# Mutating a nanobody against ferrous iron transport protein A

Target, bacterial ferrous iron transport protein A: MESVMKLSECRSGDIVLITEIDSHVSGTLRLRELGVLEGVDLKVIKSSNPMLLHVNESRIALDRELAAAISVNYMVSASGNQTC

Starting nanobody, numbered sequentially along the chain: QVQLVESGGGLVQAGGSLRLSCAVSGRTFGTSAMGWFRQAPGKEREFVAGIISIDGDTYVADSAKGRFTISRDNAKNSVYLQMDSLKPEDTALYYCAAMKLVMLEDGFEEEDFDYWGQGTQVTVSS

Predicted structure:
């Protein structure tokens, strides 16, 4: 049983906590340099391809393949569900 | 894998126009930003123009402002550089490049581009 939510599966308006970043995927080092790390929360502004995020007062666009390398938990979903 | 294939280069007289094309192929067409760089013989590669995929904002180097326009055709997954009023100093090898990841508040830095084409030659005769 594995219920792992990837950032690529999130919808516009979701607020999520990053739990894991797959270091084997190209581009994840640059993600970390931009402040996208485990333990950081972010808001999904657009769930398109590329995705648009709000992180640490900056807007970051990333392709969905890179977004699929990022595991998250919901903090606030667009449907109003809360997760801790 | 993302692959970038440039076309549209060639020989043109000063004052003429060319339109460069960059076709994006591979598993994803959702690159976050694309741009054009150029390198003349004996010079460092320099930024020419860029476009941010999500909002379509464009940036053009000072040397090309008013003469070059970058655009994107999402249906064809292609990026174009329209070059008008060409000058001999525009002679260079032109590279298409793409980023997986862009911070929208930052400028374009060459080291931030993940994918590069092989280049297409533009030669402007006087």
């Amino acid at each position: 049983m594995e219920s792992v939510m990837k950032l690529s599966e999130c919808r516009s308006g979701d607020i999520v906590l990053i739990t894991e970043i797959d270091s084997h995927v190209s581009g994840t080092l640059r993600l970390r340099e931009l402040g996208v790390l485990e333990g950081v929360d972010l808001k999904v502004i657009k769930s398109s391809n590329p995705m648009l995020l709000h992180v640490n007062e900056s807007r970051i666009a990333l392709d969905r393949e890179l977004a699929a390398a990022i595991s998250v938990n919901y903090m606030v979903s667009a449907s109003g569900n809360q997760t801790c | 894998q993302v692959q970038l294939v440039e076309s549209g280069g060639g020989l043109v007289q000063a004052g003429g126009s060319l339109r460069l094309s960059c076709a994006v192929s591979g598993r994803t067409f959702g690159t976050s930003a694309m741009g054009w760089f150029r390198q003349a013989p004996g010079k460092e590669r320099e930024f020419v123009a860029g476009i941010i995929s999500i909002d379509g904002d464009t940036y053009v180097a000072d040397s090309a402002k008013g003469r070059f326009t970058i655009s994107r055709d999402n249906a064809k997954n292609s990026v174009y550089l329209q070059m008008d009023s060409l000058k001999p100093e525009d002679t260079a090898l032109y590279y298409c490049a793409a980023m997986k990841l862009v911070m929208l508040e930052d400028g374009f830095e060459e080291e931030d581009f993940d994918y590069w084409g092989q280049g297409t030659q533009v030669t402007v005769s006087s």

All structures and effects on binding described here were computed, and none was tested experimentally.

## 1. L104D

In the starting nanobody, the first reference, CDR3 residue L104 lay against target L52, R59, I60 and A61. When L104D was introduced, predicted binding declined, and the mutant was dropped. Aspartate kept the backbone hydrogen bond to target R59 and added a salt bridge, but lost the other packing partners. The charge pair probably could not repay the lost nonpolar contact.

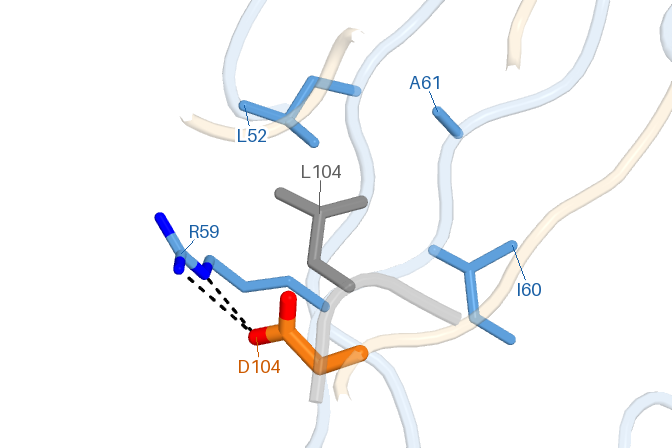
L104D, with the old side chain in gray, the new in orange, and target L52, R59, I60 and A61 in blue. In every panel, a dashed line is a polar contact in that particular model; the description keeps to bonds found in a majority of the models.

## 2. S32A

S32 in CDR1 hydrogen-bonded to the backbone of target A61, L62 and D63. Modeling suggested that S32A enhanced binding, and this mutant became the reference. Alanine kept only the packing against target A61. Burying a hydroxyl means stripping away its water, a cost that serine's bonds may not have covered.

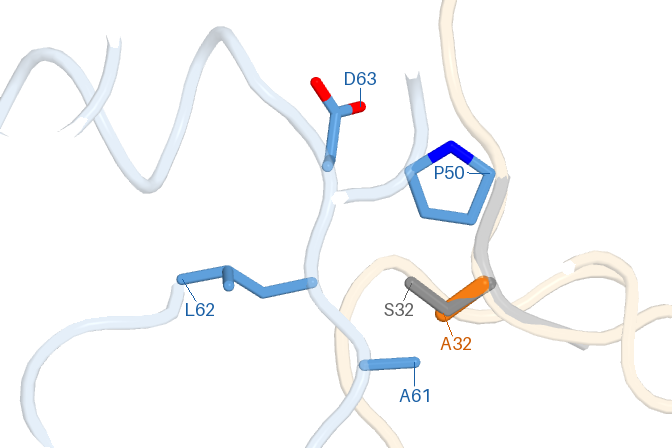
S32A beside target P50, A61, L62 and D63.

## 3. F29Y+I54V+L104N

F29 in CDR1 grazed target N49 and D63, I54 in CDR2 rested on target K46, P50 and L52, and L104 on target L52, R59 and A61. The prediction was much weaker binding, so the reference stood. Y29 made no lasting contact, V54 reached only target L52, and N104 hydrogen-bonded to target R59 without packing. Thinner hydrophobic contact was a likely cause, though no mutation was isolated.

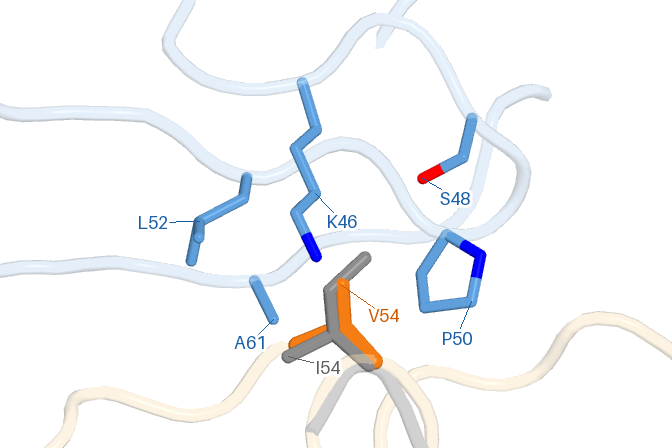
I54V near target K46, P50 and L52.

## 4. T31I+K100R+L101I

T31 in CDR1 brushed target P50. In CDR3, K100 hydrogen-bonded to target S26 and D63, and L101 nestled among target R30, L31, L34 and L66. What T31I+K100R+L101I did to predicted binding was improve it, and all three were kept. R100 formed salt bridges with target D63 and E65, I101 exchanged target L34 for L62, and I31 stayed peripheral. Better charge pairing plausibly contributed, but the gain belonged to the set.

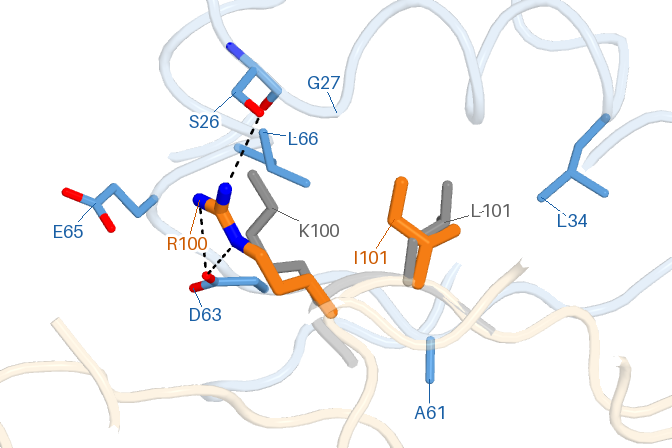
L101I and K100R among target S26, L34, D63, E65 and L66.

## 5. I54S+I101L+D112N

I54 covered target K46, P50 and L52, I101 met target R30, L31, L62 and L66, and D112 in CDR3 formed a salt bridge with target R30. When these mutations entered the reference, predicted binding fell sharply, and they were discarded. The complex could not be modeled reliably, so contacts offered no explanation.

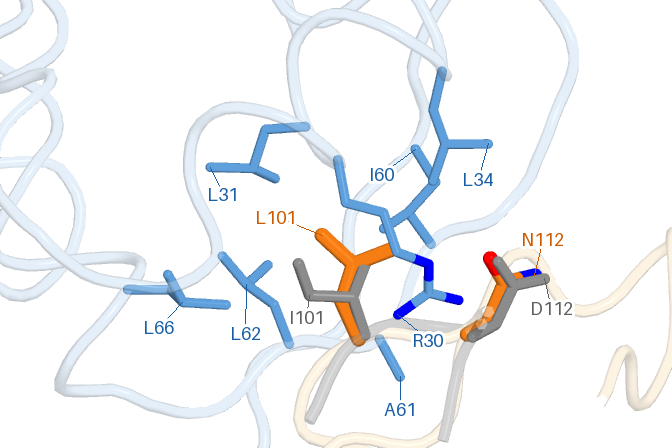
I101L and D112N with target R30, L31, L34 and L66.

## 6. S53W

S53 in CDR2 sat against target P50. In the model, S53W appeared to strengthen binding, and it was carried forward. Tryptophan had no persistent target contact, while the backbone of binder G30 gained a hydrogen bond to target D63. An indirect effect on loop shape was possible, but the contacts did not settle it.

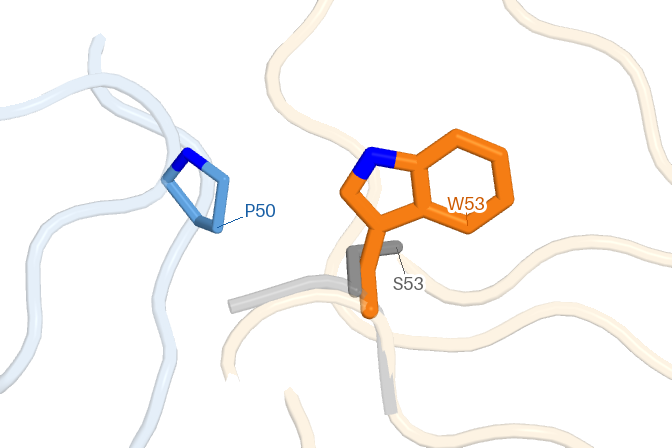
S53W near target P50.

## 7. M103F

M103 in CDR3 lay across target L34, S58 and I60. For M103F, the computed call was weaker binding, and methionine stayed. Phenylalanine retained target L34 and I60 but lost S58, suggesting that a rigid ring fitted less well than a flexible chain.

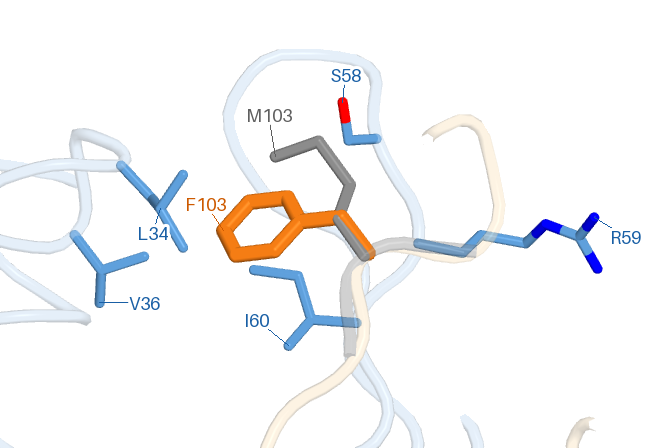
M103F with target L34, S58 and I60.

## 8. R100N+I101V+L104D

R100 paired with target D63, I101 touched target R30, L31, L62 and L66, and L104 touched target L52, R59 and I60. The effect of this mutant was to reduce predicted binding greatly, leaving the reference in place. No dependable binding geometry emerged. L104D had already been unfavorable alone, but its share here was unknown.

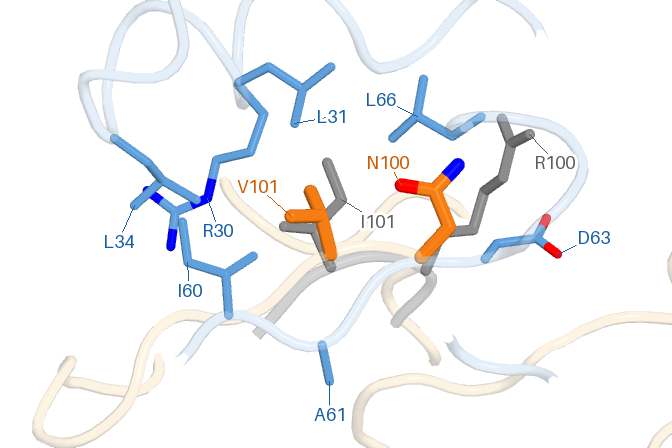
I101V and R100N near target R30, L31, D63 and L66.

## 9. M103E+D106E+D112N

Within CDR3, M103 contacted target L34, S58 and I60, D106 skimmed target L34, and D112 paired with target R30. When the three mutations were introduced, predicted binding improved, giving a new reference. E103 still touched target L34 and added a hydrogen bond to S58, N112 held target R30 through a hydrogen bond instead of a salt bridge, and E106 had no stable partner. The bond to target S58 may have helped, although the mutations were not separated.

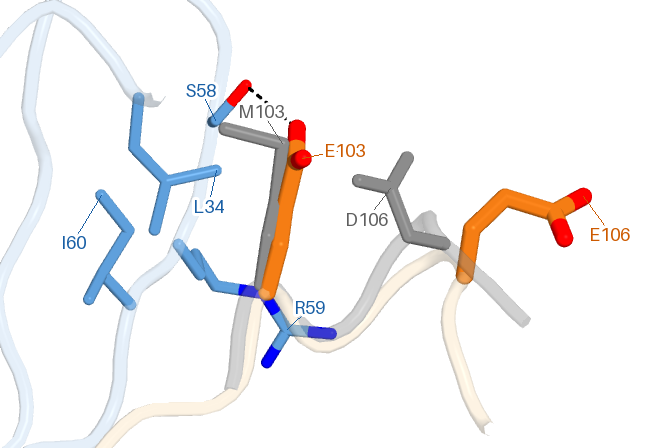
M103E and D106E beside target L34, S58, R59 and I60.

## 10. A32S+I101L+E103F

A32 touched target A61, I101 met target R30, L31 and L66, and E103 engaged target L34 and S58. Modeled together, these mutations appeared to impair binding severely and were rejected. S32 hydrogen-bonded to target A61, L101 added target L62, and F103 traded target S58 for V36 and I60. Binder R27 and G30 lost their bonds to target E65 and D63, which perhaps outweighed the added contacts.

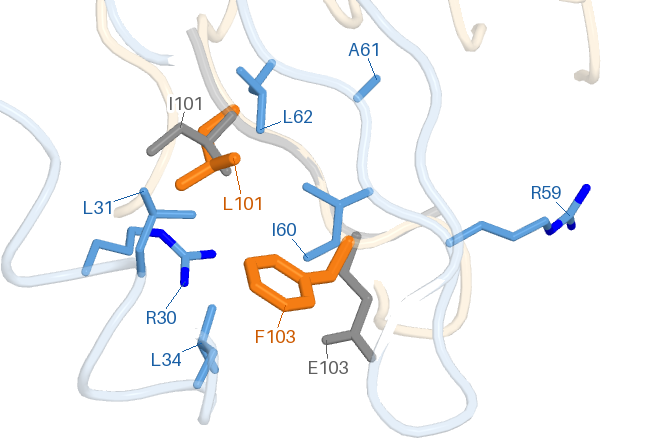
I101L and E103F among target R30, L31, L34, I60 and L62.

## 11. R100F

R100 formed salt bridges with target D63 and E65. R100F was predicted to bind much more weakly than the reference and was set aside. Phenylalanine preserved the backbone bond and packing with target D63 but could not pair with either carboxylate. This acidic patch appeared to favor a positive partner.

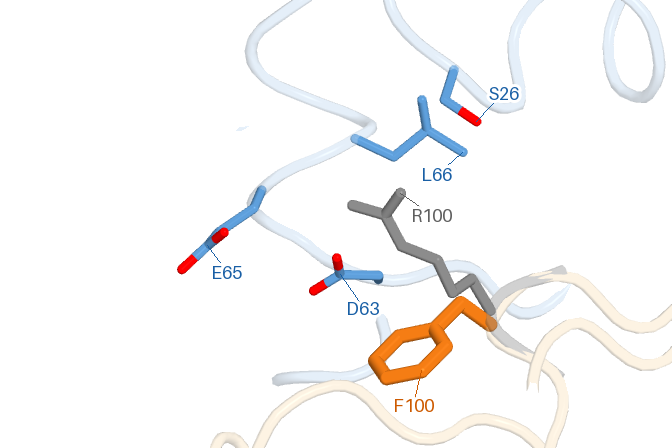
R100F with target S26, D63, E65 and L66.

## 12. G30K

The backbone of G30 in CDR1 hydrogen-bonded to target D63. What G30K did to modeled binding was reduce it greatly, so glycine was retained. Lysine leaned on target N49, and the backbone bond disappeared. Glycine permits backbone angles that other residues resist, and the bond may have depended on that freedom.

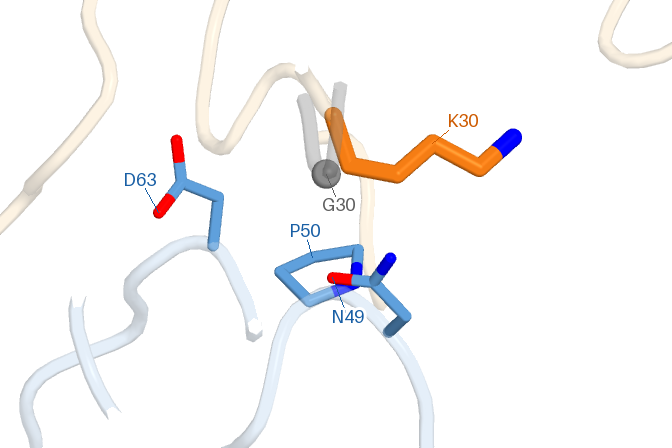
G30K near target N49, P50 and D63.

## 13. G30P

G30P replaced the same glycine, bonded to target D63, with a rigid ring. When it was introduced, predicted binding dropped steeply, and the reference was kept. Proline touched target N49 and D63 without the hydrogen bond. It has no backbone NH to donate, but lysine had also lost the bond, so glycine's small size or flexibility seemed the broader requirement.

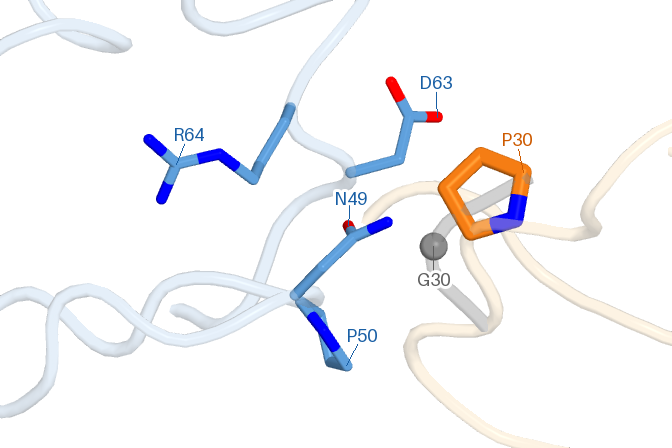
G30P beside target N49, P50, D63 and R64.

## 14. L104Q

L104 rested against target L52, R59, I60 and A61. As modeled, L104Q appeared to impair binding and was not adopted. Glutamine held only target R59, and binder E105 lost its salt bridge to that residue. As with aspartate and asparagine, a polar group seemed a poor substitute on this largely nonpolar surface.

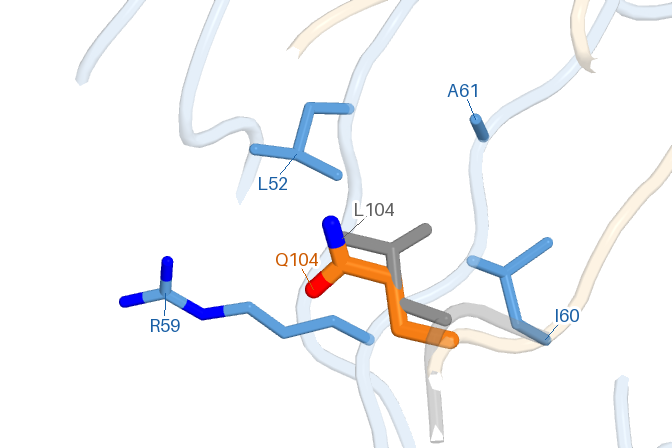
L104Q with target L52, R59, I60 and A61.

## 15. A32S

The methyl group of A32 sat against target A61. The computed verdict on A32S was much weaker binding, so alanine remained. Serine hydrogen-bonded to the backbone of target A61, but binder R27 lost its salt bridge and binder L104 some packing. This reversal agreed with mutant 2, and here the hydroxyl may also have shifted how the nanobody sat.

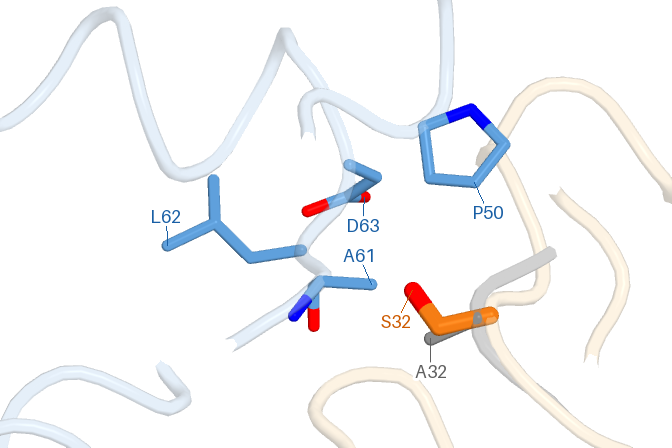
A32S near target P50, A61, L62 and D63.

## 16. T28W+R100G+E103L

T28 in CDR1 had no consistent target contact, R100 paired with target D63 and E65, and E103 hydrogen-bonded to target S58. The combination greatly reduced predicted binding relative to the reference and was abandoned. Its placement on the target was too uncertain to interpret, though removing arginine's charge was a plausible contributor.

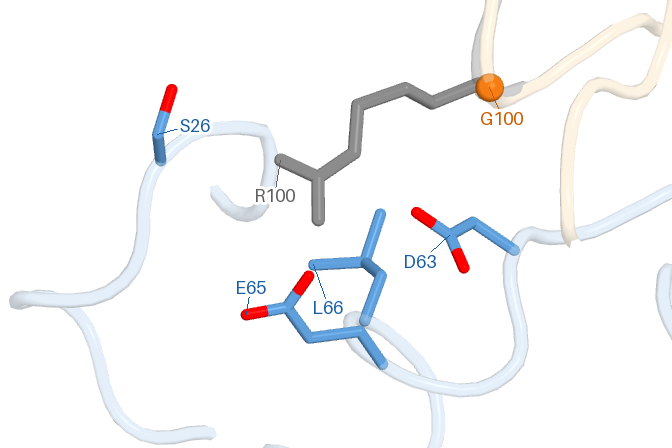
R100G beside target S26, D63, E65 and L66.

## 17. F29L+I31L+V102I

F29 lightly touched target N49 and D63, I31 grazed target P50, and V102 in CDR3 shared a backbone hydrogen bond with target A61. When these mutations were introduced, predicted binding declined, and none was kept. L29 and L31 remained marginal, and I102 preserved the bond. The cause may have been indirect, since binder G30 lost its hydrogen bond and binder L104 some packing.

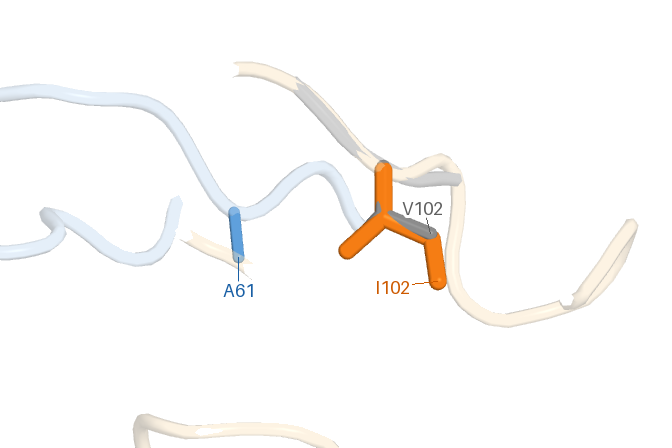
V102I next to target A61.

## 18. R27K

R27 in CDR1 formed a salt bridge with target E65. What R27K did to predicted binding was essentially nothing, and the reference stood. Lysine made the same bridge, suggesting that either positive side chain could serve.

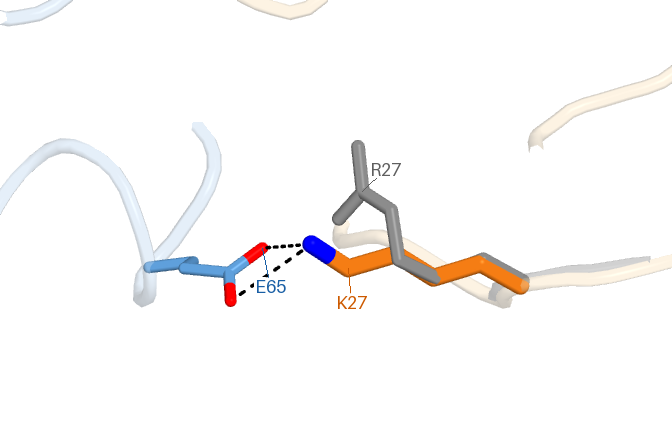
R27K with target E65.

## What the predictions favored

The best design carried T31I+S32A+S53W+K100R+L101I+M103E+D106E+D112N. Its interface was modeled with confidence, and it was predicted to bind far better than the starting nanobody.

Final sequence: QVQLVESGGGLVQAGGSLRLSCAVSGRTFGIAAMGWFRQAPGKEREFVAGIIWIDGDTYVADSAKGRFTISRDNAKNSVYLQMDSLKPEDTALYYCAAMRIVELEEGFEEENFDYWGQGTQVTVSS

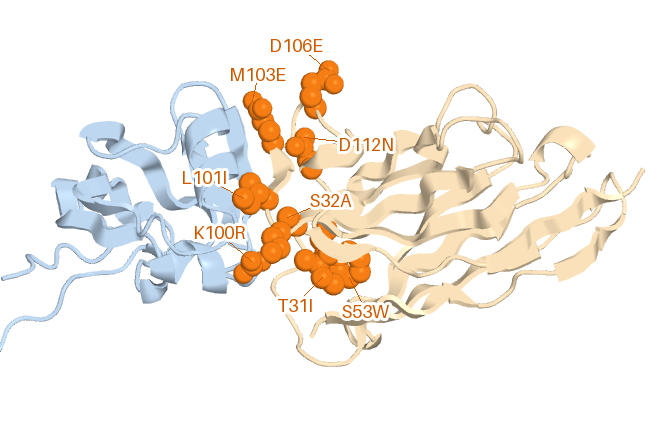
The final complex, with the target in pale blue, the nanobody in pale orange and the mutated side chains as orange spheres.

CDR3 carried most of the modeled interface, with the backbones of binder R100, V102 and L104 bonded to target D63, A61 and R59. The predictions favored arginine at binder position 100, facing target D63 and E65, and hydrophobic leucine at 104. Binder I101 against the target's helical leucines, E103 at target S58 and N112 at target R30 were favored only as parts of combinations. Binder I54 supplied nonpolar packing, and E105 paired with target R59.

In CDR1, the predictions favored glycine at 30 and alanine at 32, and accepted arginine or lysine at 27. Tryptophan at CDR2 position 53 helped for unclear reasons. They argued against polar residues at 104, phenylalanine at 103, serine at 32, replacing the glycine at 30 and removing the positive charge at 100.